Biochemist: The target is a DUF2750 domain-containing protein from Pseudomonadota: MSNSLSPKEINDVLALDADDRYDYLVAQVVQQKKIWSLHSERGWVMVSTDQEECLPIWPDEAFATPWITEDWSDCKPVAIKLEDWIKRWLPGMQGDGIAIAVFPGNGEDGMVVDPEELRASLVEAMTAG

The starting nanobody, numbered sequentially along its chain, is: EVQLQASGGGLVQAGGSLRLSCAASGSFVSILIAAWYRQSPGKERELVAKSRYGIITYADSVKGRFTISNDAAKNTVDLQMNSLKPEDTAVYYCNAVVQLEYSFGDFRISVWGQGTQVTVSS

The predicted pose of the binder on its target:
Amino acid sequence: MSNSLSPKEINDVLALDADDRYDYLVAQVVQQKKIWSLHSERGWVMVSTDQEECLPIWPDEAFATPWITEDWSDCKPVAIKLEDWIKRWLPGMQGDGIAIAVFPGNGEDGMVVDPEELRASLVEAMTAG
Amino acid sequence: EVQLQASGGGLVQAGGSLRLSCAASGSFVSILIAAWYRQSPGKERELVAKSRYGIITYADSVKGRFTISNDAAKNTVDLQMNSLKPEDTAVYYCNAVVQLEYSFGDFRISVWGQGTQVTVSS
């Protein structure tokens, strides 16, 4: 598999705290036009944090892949196009009350936001460029 | 929201039996994976028994003594523990992966129950 991120770059990004990983994800998603999560024929993976059911997302396949272990071994990283994310995913998840866990890393939770909050961040980043 | 409640722990003499029960509640379609783990003070949490898509595995230390079973009608996952030893003393935790069905799509989530203490005296 071709990976545009070097091991050093991956380690540097994983060392960021949750706020910085959030900002990194927003920038990468706007640039790459893709968001990554985990999927199998049985559906998408969710995580539970403090009574919230969350969809985890990552800015690159390389960051999602380590989460495919044990109970999730039947899953694969799947890219969602940014256009589809904004037009269909965010409104759909908002309607179902699904929160988003942004860039979990190294066994740590990412920031948990609602879909409207992430939409605002993405739109702001898109219009600034 | 899906929740798991573990119960059935207690104090028992060596050679005795206990039955732990893990009750799942909330909106979900089915339990896909069910497991019991245990943790003794100062040790890592370890797998005791798991039913993963119908395939059952046990830790070597409990084979032949413990039995995991799933009751879909009651949404419970039970652990029957026989021939208990002092080494089985631990906090026992249930974990389940359940199938969710939202209007937007199909999802799976892993949920943990609160621990239940099992103490086996000699």

Structural biologist: The structures and binding effects here are all model predictions, so experiments might show something different.

Biochemist: Would I109F, in the binder's CDR3, be worth keeping?

Structural biologist: No, predicted binding declines. Phenylalanine lies against target M46, V47, S48 and E53, just as isoleucine does, while binder Q99 loses its hydrogen bond to the target's R42 backbone. The ring may fit this patch less comfortably. The starting design remains the incumbent.

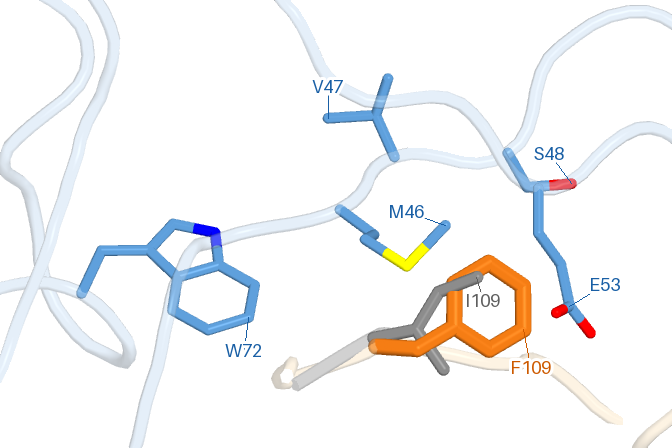
I109F beside target M46, V47, S48 and E53, with the old side chain gray, the new one orange and target residues blue. Only one of the repeated predictions is pictured each time, with dashes for its possible hydrogen bonds; the discussion ignores those that don't recur across predictions.

Biochemist: Say we put D106E into CDR3. Gain, loss or no real change?

Structural biologist: No real change is predicted. Either residue makes a backbone-to-backbone hydrogen bond with target W44, which a longer acidic side chain would hardly affect. The incumbent stays.

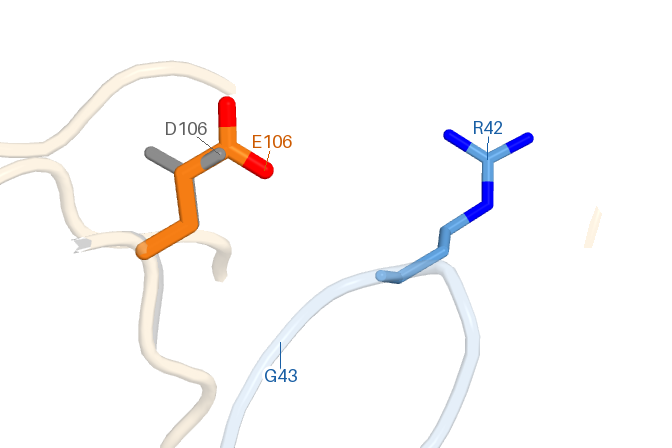
D106E with target R42 and G43.

Biochemist: After F104L, also in CDR3, does the nanobody bind more or less avidly?

Structural biologist: More avidly, the prediction says. Leucine still rests on the target's helical R88, W89 and G92, but gives up M93 and a backbone hydrogen bond to D96. Binder S103 adds a bond to target D96, and binder F107 trades target I98 for W89. Perhaps the smaller hydrophobe lets the loop settle better. F104L is carried forward.

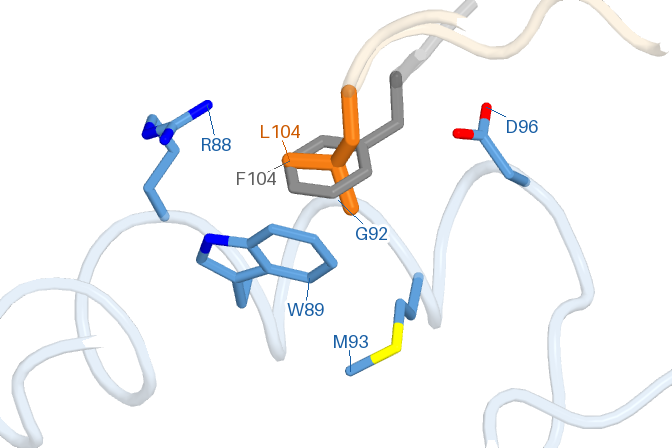
F104L with target R88, W89, G92, M93 and D96.

Biochemist: Is binding gained or reduced with Y102F in the same loop?

Structural biologist: Neither; computed binding is about the same. The ring still touches target M46, D96 and I98, but without the hydroxyl its hydrogen bond to E53 disappears. That bond seems dispensable, though the incumbent keeps tyrosine.

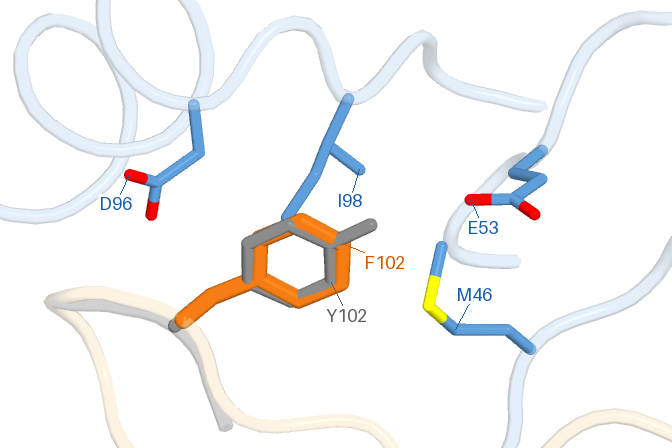
Y102F with target M46, E53, D96 and I98.

Biochemist: Would the CDR3 substitution F107P be worth adopting?

Structural biologist: No, predicted binding falls sharply. Phenylalanine nestles against target W44, M46 and W89, whereas the proline variant cannot be placed reliably on the target. Proline removes the aromatic ring and constrains the backbone between two residues that hydrogen-bond to the target; either change could be responsible. F107 stays.

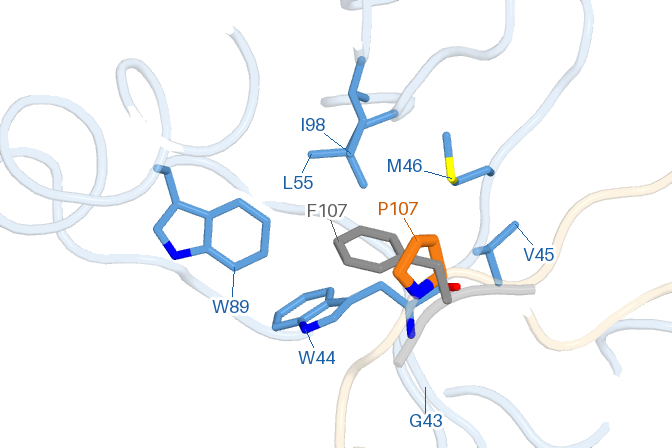
F107P laid onto the earlier design's pose, with target W44, M46, L55, W89 and I98.

Biochemist: Suppose the binder carries D106S. Gain, loss or no real change?

Structural biologist: No real change in modelled binding. Serine preserves the backbone bond to target W44, suggesting that the negative charge contributes little. The incumbent stands.

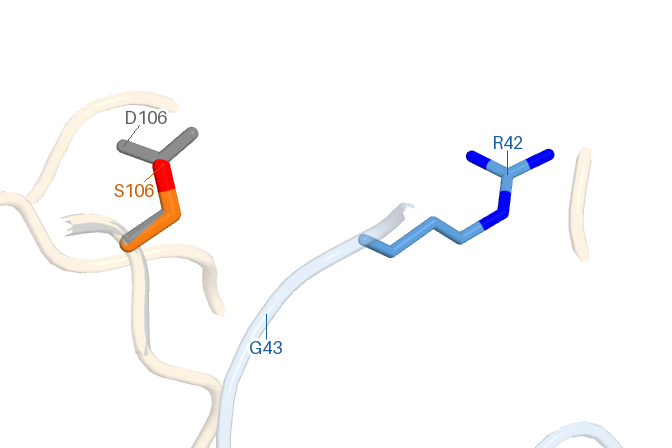
D106S with target R42 and G43.

Biochemist: With N95D, at the base of CDR3, is binding tighter or weaker?

Structural biologist: Weaker, by prediction. Asparagine only grazes target D71, and aspartate makes no stable contact. Binder V97 also comes away from target D71 and W72, although binder R52 gains a salt bridge to D71. Placing one carboxylate near another may be unfavorable, and N95 is retained.

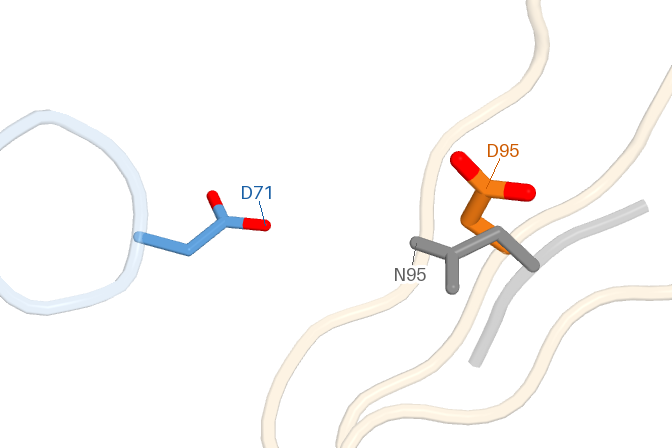
N95D with target D71.

Biochemist: Does I33H, in CDR1, raise or reduce binding?

Structural biologist: It reduces predicted binding. Isoleucine sits against target D71, which histidine scarcely reaches. Target R42 also loses contact with binder Y53 while gaining binder L32. The flat, polar ring probably fills the space less well than a branched aliphatic chain. I33 stays.

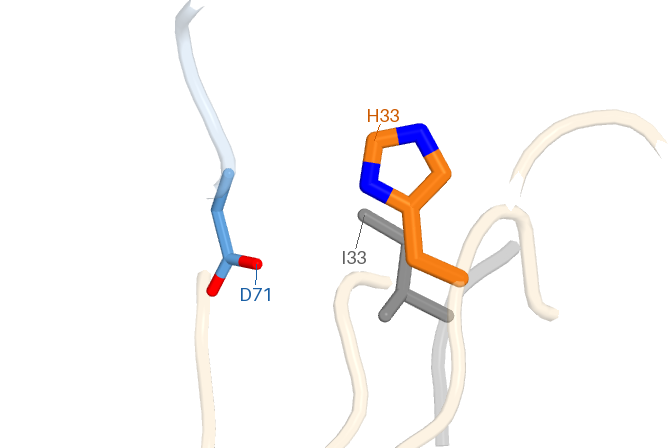
I33H with target D71.

Biochemist: If D106Y were adopted in CDR3, would it be worth keeping?

Structural biologist: Yes, binding is predicted to improve. The residue's own contact, the backbone bond to target W44, is unchanged and doesn't explain why. Elsewhere, binder L32 meets target R42, and target D74 gains a salt bridge from binder R52 and a hydrogen bond from binder Y53. The benefit may be indirect; since serine makes little difference, removing the charge seems insufficient. D106Y joins F104L in the incumbent.

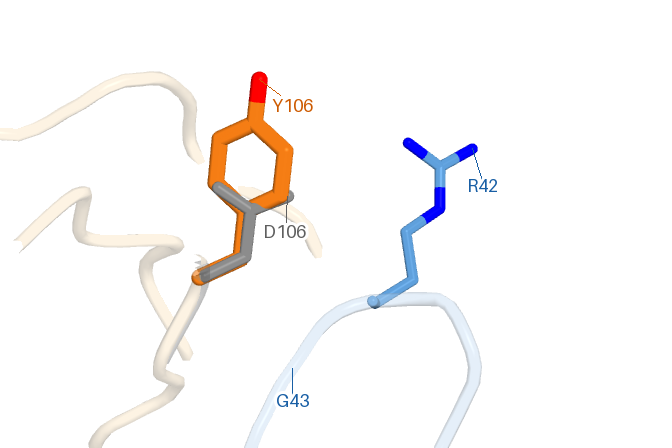
D106Y with target R42 and G43.

Biochemist: Say we engineer L100V into CDR3. Gain, loss or neither?

Structural biologist: A predicted loss. Leucine just brushes target M46 and E53, and the shorter valine has no lasting contact. Binder V97, Y102 and I109 also lose touch with target D71, M46 and V47, respectively. Leucine may therefore support the loop's shape, and it is kept.

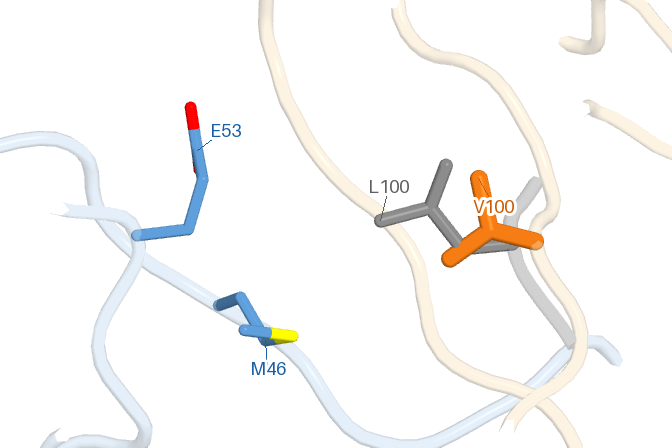
L100V with target M46 and E53.

Biochemist: After F107Y, does the binder hold on more or less avidly?

Structural biologist: Apparently neither; predicted binding looks unchanged. Tyrosine keeps contact with target W44, M46 and I98 but loses W89. Retaining an aromatic ring and an ordinary backbone may be what separates it from proline. The incumbent keeps phenylalanine.

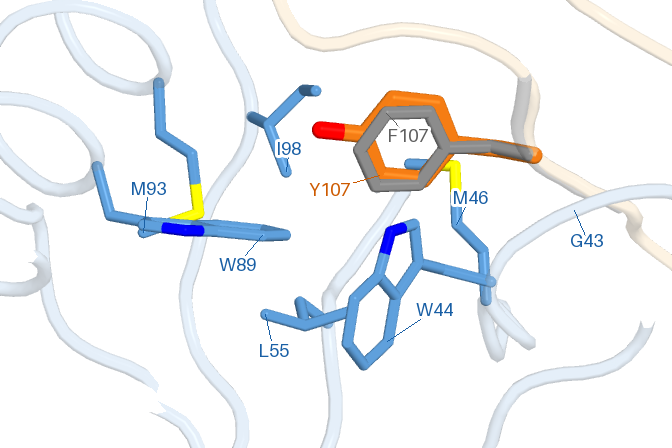
F107Y with target W44, M46, W89 and I98.

Biochemist: Is binding gained or reduced with L104F, restoring the binder's original residue?

Structural biologist: Reduced, in the model. Phenylalanine keeps target W89 and G92 but exchanges R88 for M93. Leucine is thus favored with either aspartate or tyrosine at binder position 106, plausibly because it fits the helix better than a rigid ring. L104 stays.

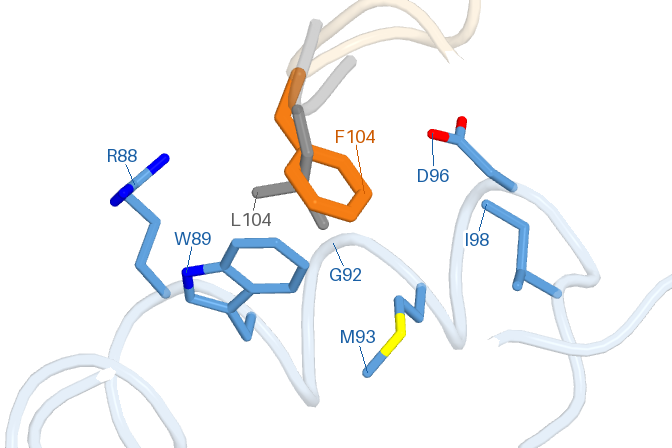
L104F with target R88, W89, G92 and M93.

Biochemist: Would S110Y, toward the end of CDR3, be worth taking on?

Structural biologist: No, computed binding drops steeply. Serine lightly touches target W72, whereas tyrosine lies against M46 and bonds backbone-to-backbone with W44 in a shifted pose. Binder L32, Y53 and V97 lose their interactions with target R42, D74 and D71, respectively. The original arrangement may lack room for the ring, so S110 remains.

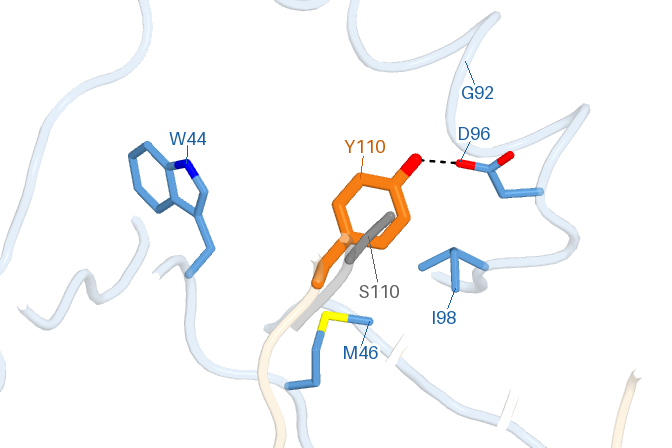
S110Y with the old binder laid onto the new pose, beside target W44, M46, G92, D96 and I98.

Biochemist: Suppose CDR3 carries R108M. Gain, loss or no real change?

Structural biologist: A predicted gain. Methionine gives up arginine's hydrogen bond to target S40 and salt bridge to D74, yet preserves the packing against R42, G43 and W72 and the backbone bonds to W44 and M46. Binder Y53 now also leans on target D74. A flexible nonpolar chain may fill this site without the cost of stripping water from a charge. R108M enters the incumbent.

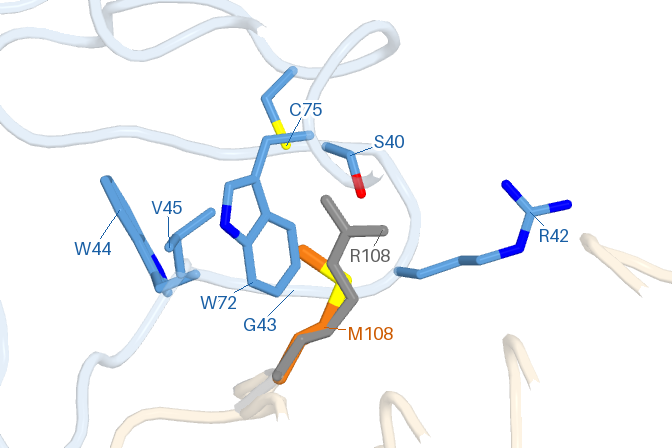
R108M with target S40, R42, G43, W44 and W72.

Biochemist: After S103G in that loop, is binding stronger or weaker?

Structural biologist: Neither, according to the prediction. Glycine loses the side-chain hydrogen bond to target D96 but retains the backbone one, so the hydroxyl appears optional. The incumbent is unchanged.

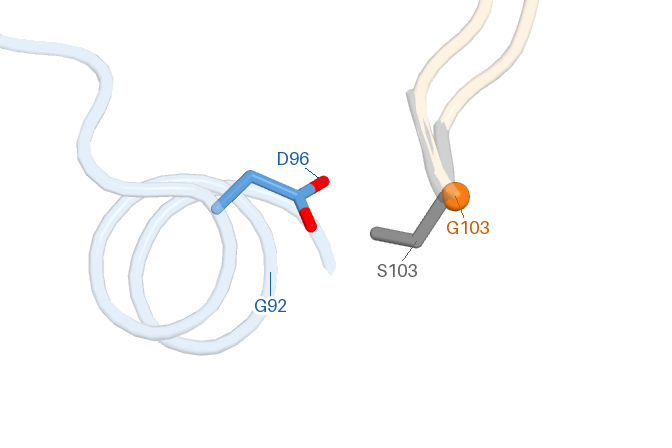
S103G with target G92 and D96.

Biochemist: Is binding gained or reduced with I109A in the binder?

Structural biologist: Neither; it is predicted to stay about level. Isoleucine covers target M46, V47, S48 and E53, while alanine only skims M46 and E53, and binder Y102 loses its bond to target E53. That packing apparently matters less than it looks, and the decline with phenylalanine may reflect excess bulk. I109 stays.

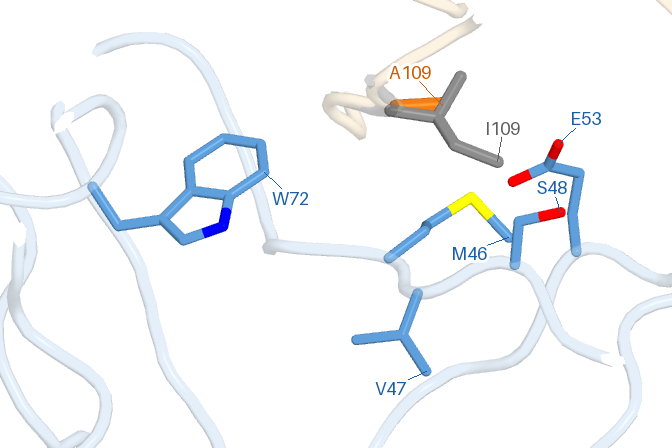
I109A with target M46, V47, S48 and E53.

Biochemist: Which design comes out best overall?

Structural biologist: The one with F104L, D106Y and R108M. It is predicted to bind far better than the start, with a confidently modelled interface: EVQLQASGGGLVQAGGSLRLSCAASGSFVSILIAAWYRQSPGKERELVAKSRYGIITYADSVKGRFTISNDAAKNTVDLQMNSLKPEDTAVYYCNAVVQLEYSLGYFMISVWGQGTQVTVSS

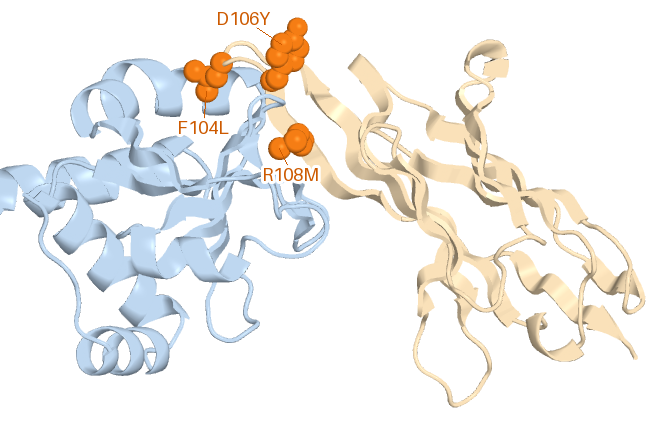
The whole final complex, with the target pale blue, the binder pale orange and the side chains changed by F104L, D106Y and R108M as orange spheres.

Biochemist: So what does this target want from a binder?

Structural biologist: The predictions favor a CDR3 whose backbone, at positions 106 and 108, pairs with target W44 and M46, with largely hydrophobic side chains around it. They prefer leucine at binder 104 against the target's helix, an aromatic ring at 107, and methionine over arginine at 108, beside target W72. Tyrosine does best of the residues tried at 106, perhaps indirectly, and either tyrosine or phenylalanine serves at 102.

Around the target's acidic loop, binder I33 and V97 lie against D71, while binder K50 and R52 form salt bridges to target D71 and D74, respectively, though neither basic residue is tested by substitution.

The predictions tolerate smaller side chains at binder 103 and 109. They argue most strongly against proline at 107 and tyrosine at 110, and also against phenylalanine at 104 or 109, aspartate at 95, histidine at 33 and valine at 100.